Substitutions in a minibinder against an archaeal MarR family regulator

A tyrosine stands out on the helical, largely nonpolar surface that this 92-residue minibinder covers, with several binder side chains gathered around it. The target is a MarR family transcriptional regulator from Candidatus Bathyarchaeota archaeon.

Target sequence: MARISVFKGRDARLNKAIFWILAKQGSLTIYDLWRKLRTQRDFAYIPYNTVNRRVRALEEKGYIEKSGERKTKTGFSVKLYQLSARAYLALLLDRINLDDFIEKAPHDSIIAAISAIIFSG

Starting binder sequence: SKKKLDKLEKLLDELEKAEGEEAHKILQKIVPVLKEIEKAKLSKKQMKRYKKLLKRLFILMYKHMQESPELFPNPAPAPLVAAVAPFIFGNQ

Predicted structure:
């Protein structure tokens, strides 16, 4: 199986880390994502603006999408971000063993996922 | 059964050559066939063949989604997230 391009190149490590954090947490602000990235040794000193630009690049390529807004205690509105369907498929194809998923996931869950992708549009 | 798997394979062959709305319509035809196969009793050989066809379907869905993103849901649908979640958290 061909490797997925979003997980190749100079940004591959940061893209993978962002994907895993969002997959585990659901929706996050860029600030929360940045804070979680800084808990990892590889990204302990990553600038906020680097994360912001990376999220925007992933959004432009259709891997990350806005999922809502949250108001801070001071009343400012901040955007929430989450993985898109494309990102979940990319994870299945590259980061999760697709053969293992097809073998072990309940068959009705696989069909429900496929149906929801194709008919939810 | 062999007839239903042959139908699925023919639809995947068509899907591989299609783009845009045409490809999406073929995907929509594939879903009922998967449901028919789910209800069928498959031999060990037929089950192996089916799993290979499912793998091919996921690869082709990803390709189509990259080519025609406007035809797919936003946000990611809950059944997809739920199906994948155990494999994200399973090695915790």
């Amino acid at each position: 199986m061909a490797r997925i391009s979003v997980f190749k190149g100079r940004d591959a490590r940061l893209n993978k880390a962002i994907f895993w954090i969002l997959a585990k947490q659901g929706s996050l602000t860029i600030y929360d994502l940045w804070r979680k990235l800084r808990t990892q040794r590889d990204f302990a000193y990553i600038p906020y603006n680097t994360v912001n630009r990376r999220v925007r690049a992933l959004e432009e390529k259709g891997y990350i999408e806005k999922s809502g807004e949250r108001k801070t205690k001071t009343g400012f509105s901040v955007k929430l971000y989450q993985l898109s369907a494309r990102a979940y498929l990319a994870l299945l194809l590259d980061r999760i063993n697709l053969d293992d998923f097809i073998e072990k996931a309940p068959h009705d869950s696989i069909i429900a996922a496929i149906s929801a992708i194709i008919f939810s549009g | 059964s062999k007839k239903k798997l042959d139908k699925l394979e023919k639809l995947l062959d068509e899907l591989e050559k299609a783009e845009g709305e045409e490809a999406h319509k073929i995907l929509q035809k594939i879903v009922p066939v998967l449901k028919e196969i789910e209800k069928a009793k498959l031999s060990k050989k037929q089950m192996k063949r089916y799993k290979k066809l499912l793998k091919r379907l996921f690869i082709l869905m990803y390709k189509h989604m990259q080519e025609s993103p406007e035809l797919f849901p936003n946000p990611a649908p809950a059944p997809l997230v739920a199906a994948v979640a155990p494999f994200i958290f399973g090695n915790q």

That tyrosine is target Y88, met by the binder's helix 4 and the preceding loop. Binder helix 3 crosses target L89, F101 and I114, while helix 2 follows the target from H107 to F119. All structures and binding effects here are computed and would need testing by experiment. Substitutions always refer to the binder, and each mutant is built on and compared with the working design, the best so far.

1. After Q46D/I59K/F89T, the binder is predicted to gain affinity over the starting design. Position 46 in helix 3 has no stable contact either way. K59 grazes target M1 and A2 as well as L93, and T89 in helix 4 gives up the phenylalanine's contact with target K24. Binder N74 gains a backbone hydrogen bond to target A85, which may help, but the contacts offer no clear explanation. All three substitutions are carried forward.

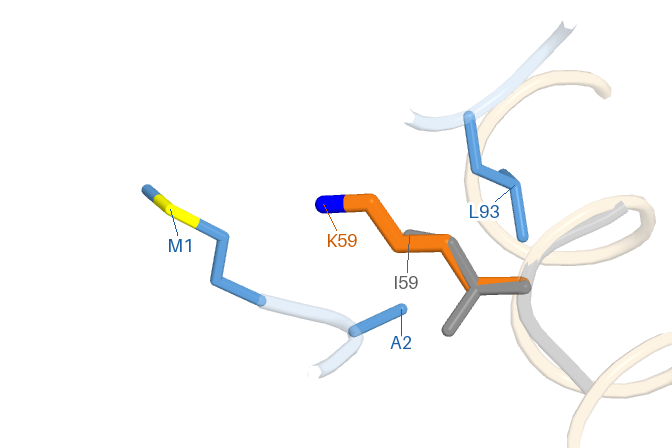
I59K near target M1, A2 and L93, with the old side chain gray, the new one orange and target residues blue. Dashes in these pictures mark polar contacts in a single prediction; a bond that most other predictions lack is treated as absent in the text.

2. Where Y62E/P73L/L80H is introduced, predicted affinity falls sharply. Y62 in helix 3 lies against target I4, L89, A90 and L93 and hydrogen-bonds to target Y63, whereas glutamate reaches only L93. H80 loses the leucine's hold on target A85, Y88, A113 and I117, and loop residue 73 leaves target I117 and S120. Polar groups probably suit the nonpolar surroundings of positions 62 and 80 poorly.

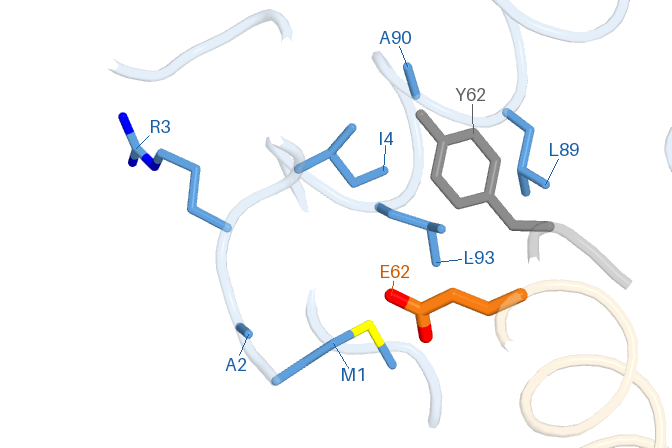
Y62E with target I4, L89, A90 and L93.

3. V31L/Y62V/N74E appears strongly detrimental to modelled binding. L31 in helix 2 preserves the contacts with target S115 and F119. V62, although nonpolar, retains only target L93, suggesting that greasiness alone cannot replace the tyrosine. In the loop, E74 loses the backbone bond to target A85.

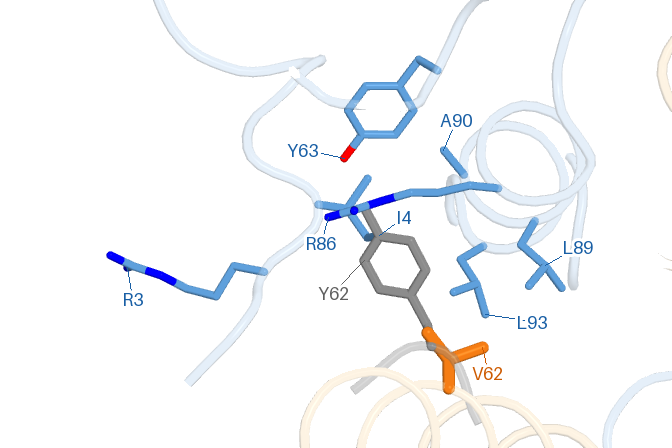
Y62V with target I4, Y63, L89, A90 and L93.

4. With K35M/M61F/Y62A, the binder is expected to lose much of its affinity. M35 meets target I111 just as lysine does. F61 in helix 3 extends from target I114 to L89, I117 and I118, but A62 keeps only L93, and binder L34 and L57 leave target I114. The added ring apparently cannot offset these losses.

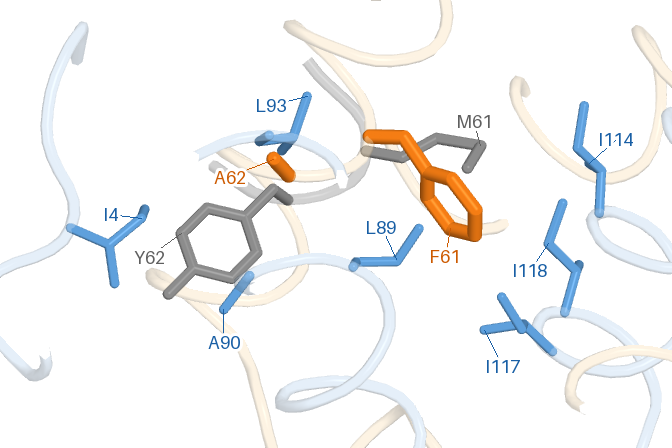
Y62A and M61F with target L89, L93, I114, I117 and I118.

5. Where K35F/L54I/P77Y is made, computed affinity drops steeply. F35 and I54 retain their target partners, I111 and I102. Loop residue 77 trades the proline's contacts with target A116 and I117 for S84, A85 and a hydrogen bond to the L83 backbone. Binder F58 also loses target L89 and I110. Removing a rigid proline may reshape the loop and disturb packing farther away.

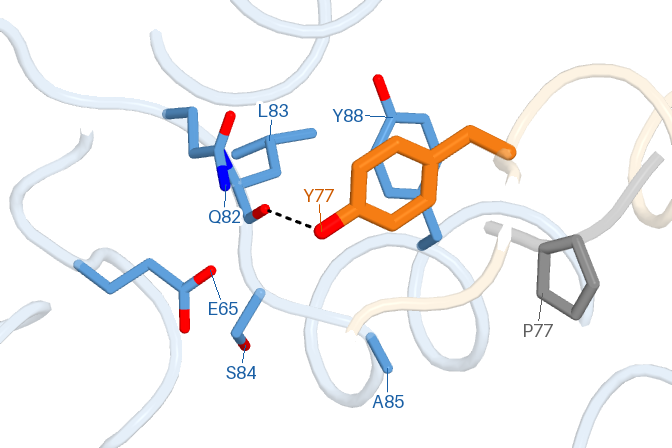
P77Y near target L83, S84 and A85, with the old binder laid onto the new pose.

6. Y62V/F87L/I88F is predicted to be very harmful to binding. V62 again touches only target L93. In helix 4, F87 spans target I96, F101, K104 and A105, while leucine reaches F101 alone. F88 adds target Y88, L91 and L92 and loses K24, a gain that seemingly cannot make up for the two rings removed.

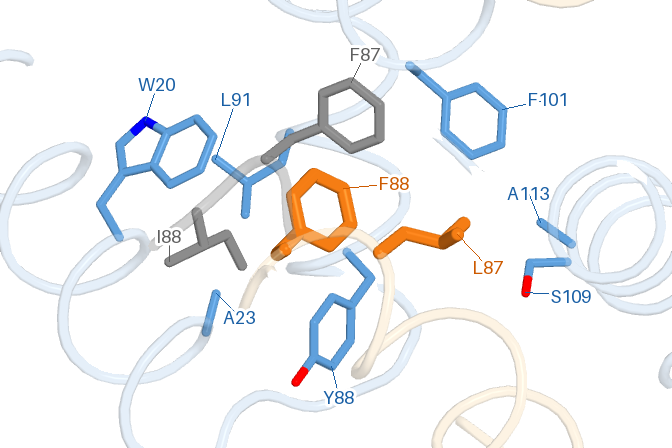
I88F and F87L with target W20, A23, Y88, L91 and F101.

7. After L34F/L80W/I88K, the model shows a large loss in affinity. F34 in helix 2 leaves target I114 and forms a backbone hydrogen bond to H107. W80 exchanges target A85 for L92, and shifts around helix 2 hint at an altered fit. K88 puts a positive charge close to target K24, where the isoleucine makes nonpolar contact, so repulsion may contribute.

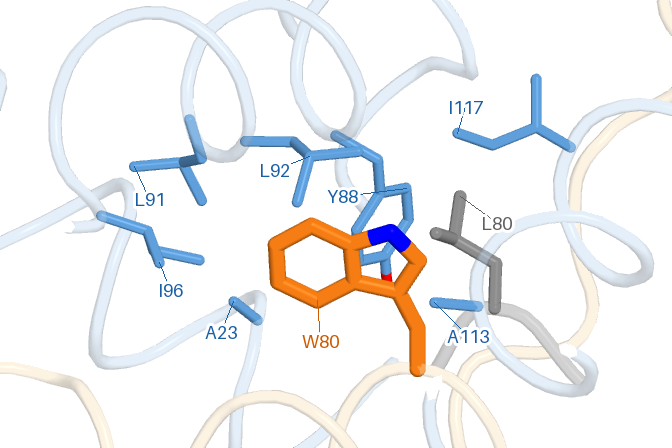
L80W with target Y88, L92, A113 and I117.

8. Where Q28N/F58V/Q92Y is introduced, predicted affinity falls far. F58 in helix 3 fills a hydrophobic pocket of target L89, L92, L98, F101, I102, I110 and I114, of which valine touches only L98. The space left empty is a likely cause. N28 also loses target I118, and the terminal Y92 only brushes target D100 and K104.

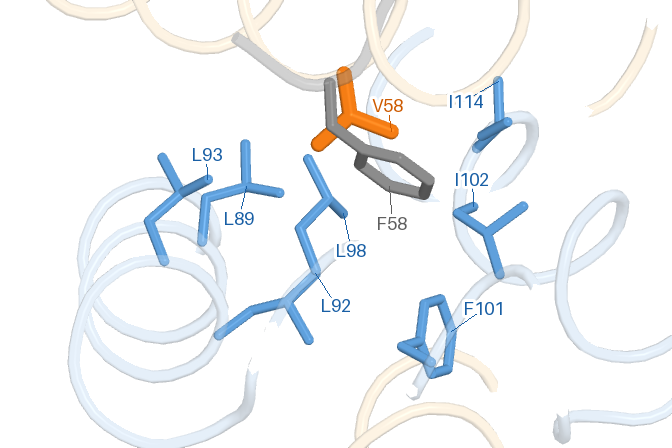
F58V with target L89, L92, L98, F101, I102 and I114.

9. K35V/M65W/F87L looks strongly unfavorable for computed binding. V35 still meets target I111. W65 in helix 3 keeps target R86 and L89 but loses A85, and nearby binder Y62 loses its bond to target Y63, perhaps through crowding by the indole. L87 again holds only target F101.

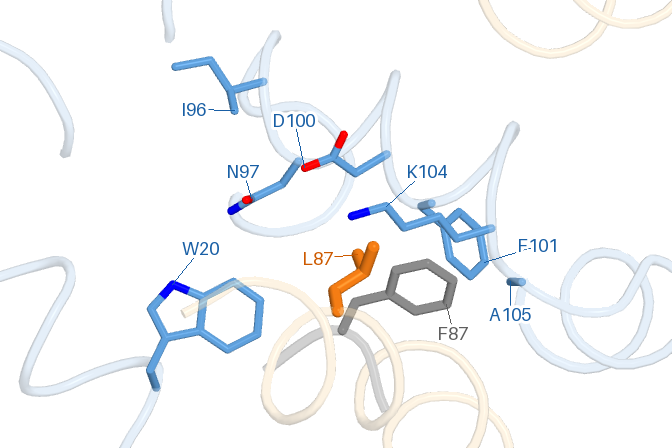
F87L with target I96, F101, K104 and A105.

10. After F72E/V84S/F87L, the binder is predicted to suffer a large loss in affinity. Its position on the target is too uncertain for new contacts to be assigned. In the working design, F72 covers target I117, V84 meets target Y88 and L92, and F87 lies against target F101. Shrinking all three, and making two polar, plausibly removes too much nonpolar surface.

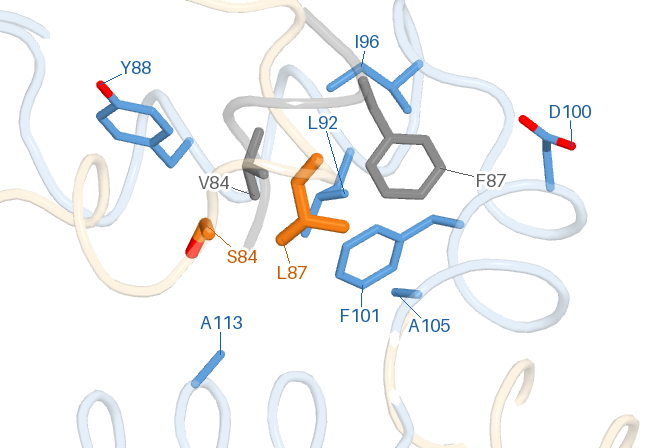
F87L and V84S near target Y88, L92 and F101, with the mutant laid onto the earlier design's pose.

11. Where Q66V/V81L/F87W is made, expected affinity declines sharply. V66 in helix 3 cannot form the glutamine's hydrogen bond to target R86. L81 stays on target Y88, and W87 keeps target F101, K104 and A105 while exchanging I96 for D100. The loop also loses its backbone bond to target A85. The lost bonds may matter, though the contacts account poorly for so large a decline.

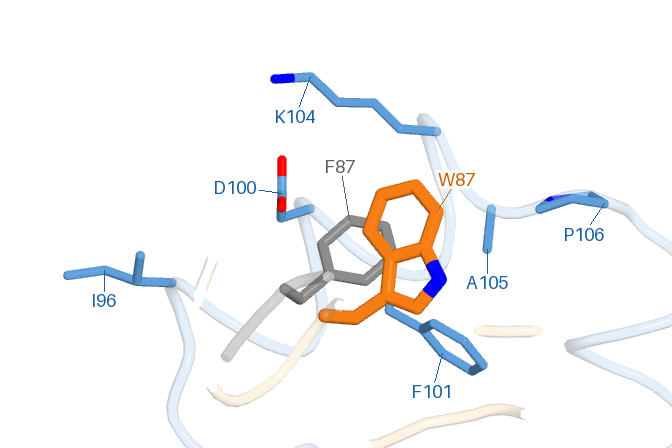
F87W with target I96, D100, F101, K104 and A105.

12. Y50F/P77D/I88V appears highly detrimental to predicted binding. F50 in helix 3 still touches target H107 but lacks the hydroxyl that bonds to it. D77 loses target I117 and scarcely reaches A116, while V88 trades target A23 and K24 for L91. Bonds to target A85 and R86 also disappear, consistent with a loop unsettled by losing its proline.

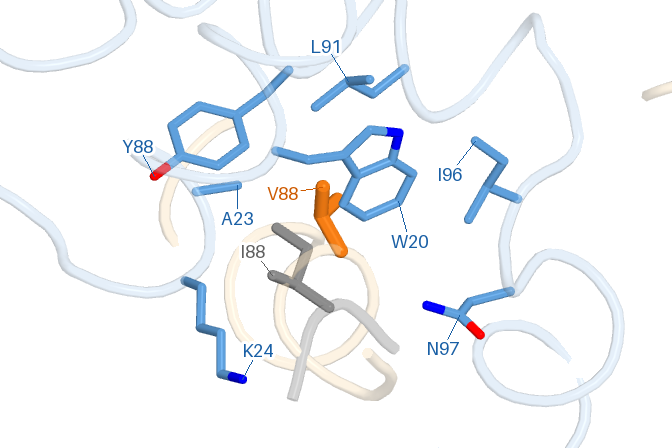
I88V with target W20, A23, K24 and L91.

13. With K51Y/Y62I/F87M, the binder shows a large computed loss in affinity. Y51 in helix 3 keeps target I102 but forfeits the salt bridge to E103. I62 retains only target L93, and M87 only target F101. Neither aliphatic side chain reproduces the broad contact of the ring it replaces.

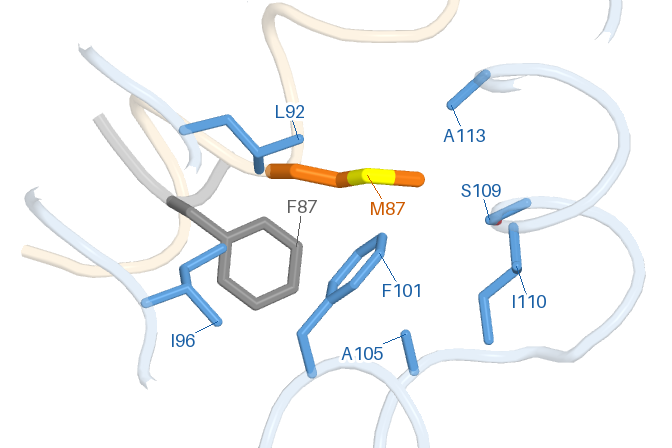
F87M with target I96, F101 and A105.

14. Where N74K/P75T/L80F is introduced, predicted affinity climbs. K74 preserves the backbone bond to target A85, and T75 turns a simple contact with target E65 into a hydrogen bond. F80 keeps target Y88, A113 and I117 and exchanges A85 for L89. Binder Q66 gains a bond to target Y63. A phenyl ring may fill this nonpolar hollow better than leucine, without histidine's polarity or tryptophan's bulk, but its share of the gain is unknown. This mutant becomes the working design.

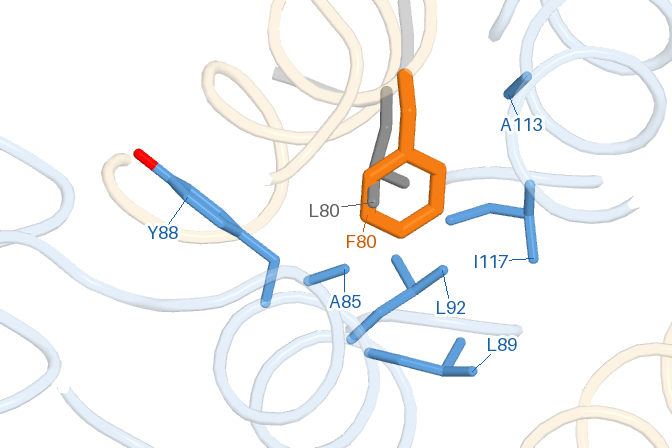
L80F with target A85, Y88, L89, A113 and I117.

15. E38Q/Q66E/T75P appears detrimental to modelled binding. Q38 in helix 2 removes a negative charge beside target D108 and hydrogen-bonds to it. However, E66 loses the bonds to target Y63 and R86, despite a charge that could attract arginine, and P75 loses the bond to target E65. These losses probably outweigh the new bond.

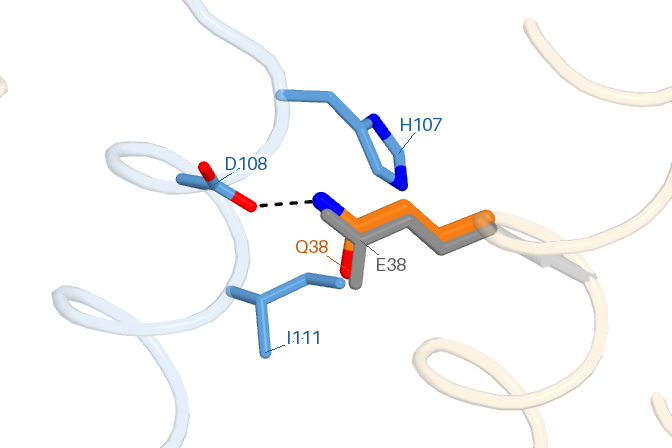
E38Q with target H107, D108 and I111.

16. After L34Q/Q66L/A76E, a large loss in affinity is predicted. Q34 leaves target I114, and L66 touches target R86 without bonding to it or to Y63. E76 moves from target A85 and Y88 to form hydrogen bonds with E65 and Q82, while the bonds from binder K74 and T75 vanish. The loop seems to have little room for a long side chain here.

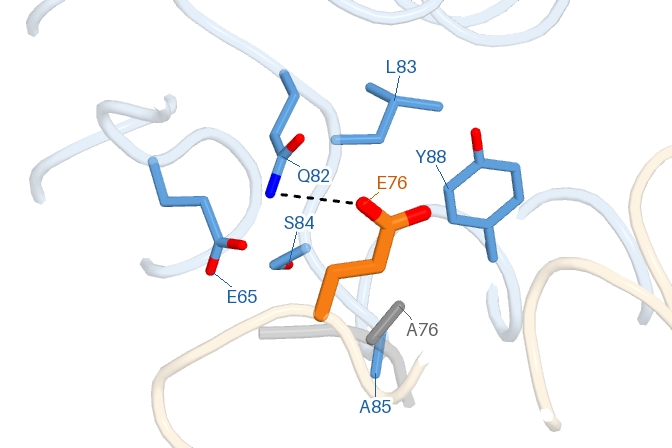
A76E with target E65, Q82, A85 and Y88.

17. Where Q28F/Y62F/F87Y is made, computed affinity drops steeply. F28 keeps target I118 and F119, and Y87 keeps the phenylalanine's partners while adding a backbone bond to target N97. F62 lacks only a hydroxyl, yet loses target Y63, I4, L89 and A90. The bond to Y63 may therefore hold the ring in place.

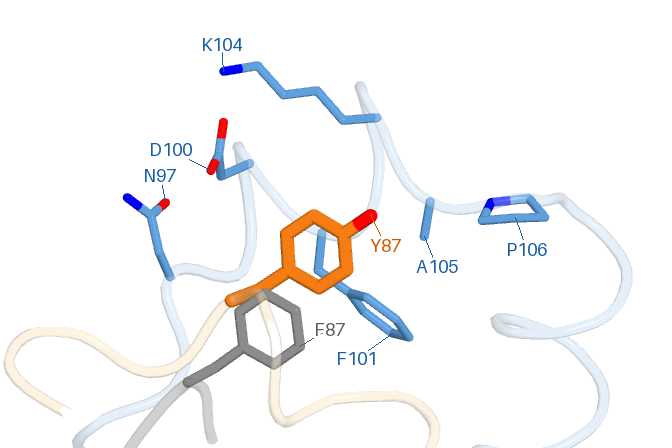
F87Y with target N97, D100, F101, K104 and A105.

18. Q28D/L34A/F72Y appears roughly inconsequential for predicted binding. D28 keeps target F119 but loses I118, A34 only skims target H107 and I111, and Y72 has a faint contact with target I117. These positions seem to tolerate reduced contact, so the earlier losses involving 28, 34 and 72 may owe more to the accompanying substitutions. The working design is retained.

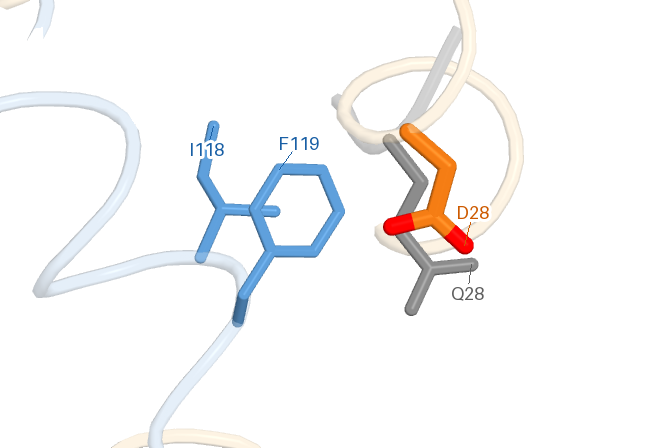
Q28D with target I118 and F119.

The best design overall is mutant 14, which carries Q46D/I59K/N74K/P75T/L80F/F89T. It is predicted to bind better than the starting design, with a confidently modelled interface.

Final binder sequence: SKKKLDKLEKLLDELEKAEGEEAHKILQKIVPVLKEIEKAKLSKKDMKRYKKLLKRLFKLMYKHMQESPELFPKTAPAPFVAAVAPFITGNQ

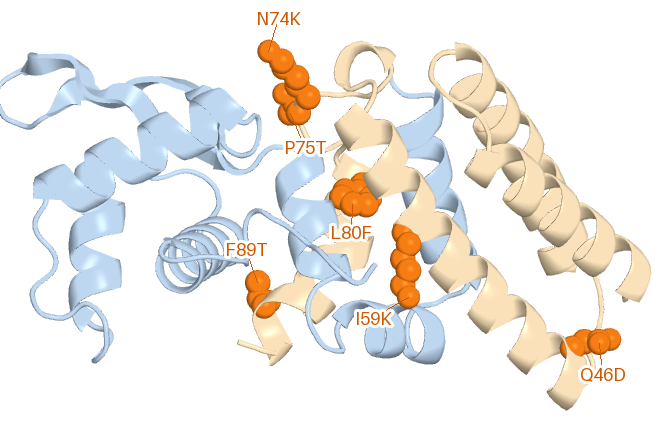
The final complex, with the target pale blue, the binder pale orange and side chains that differ from the start as orange spheres.

Because substitutions always come in groups, preferences at single positions are inferences. The predictions favor aromatic side chains on the target's nonpolar core: binder F58 in the pocket around target L98, F101 and I114, F80 between target Y88 and I117, and F87 against target F101 and A105. They favor tyrosine at binder position 62, where it covers target L89 and L93 and bonds to Y63. Every mutant that replaces Y62 or F87, even with another aromatic residue, is predicted to bind far worse.

Around this core, the predictions favor neutral hydrogen-bonding groups at binder Q66 and T75, facing target Y63, R86 and E65. They also favor a loop with a small A76, a rigid P77 and a backbone bond from position 74 to target A85. Binder Y50 and the salt bridges from K51 and K55 to target E103 and D99 persist in the best design, while positions 28, 34 and 72 appear more forgiving. The predictions argue against shrinking the core rings, placing polar groups on the nonpolar surface, enlarging loop positions 76 and 77, and setting a positive charge beside target K24.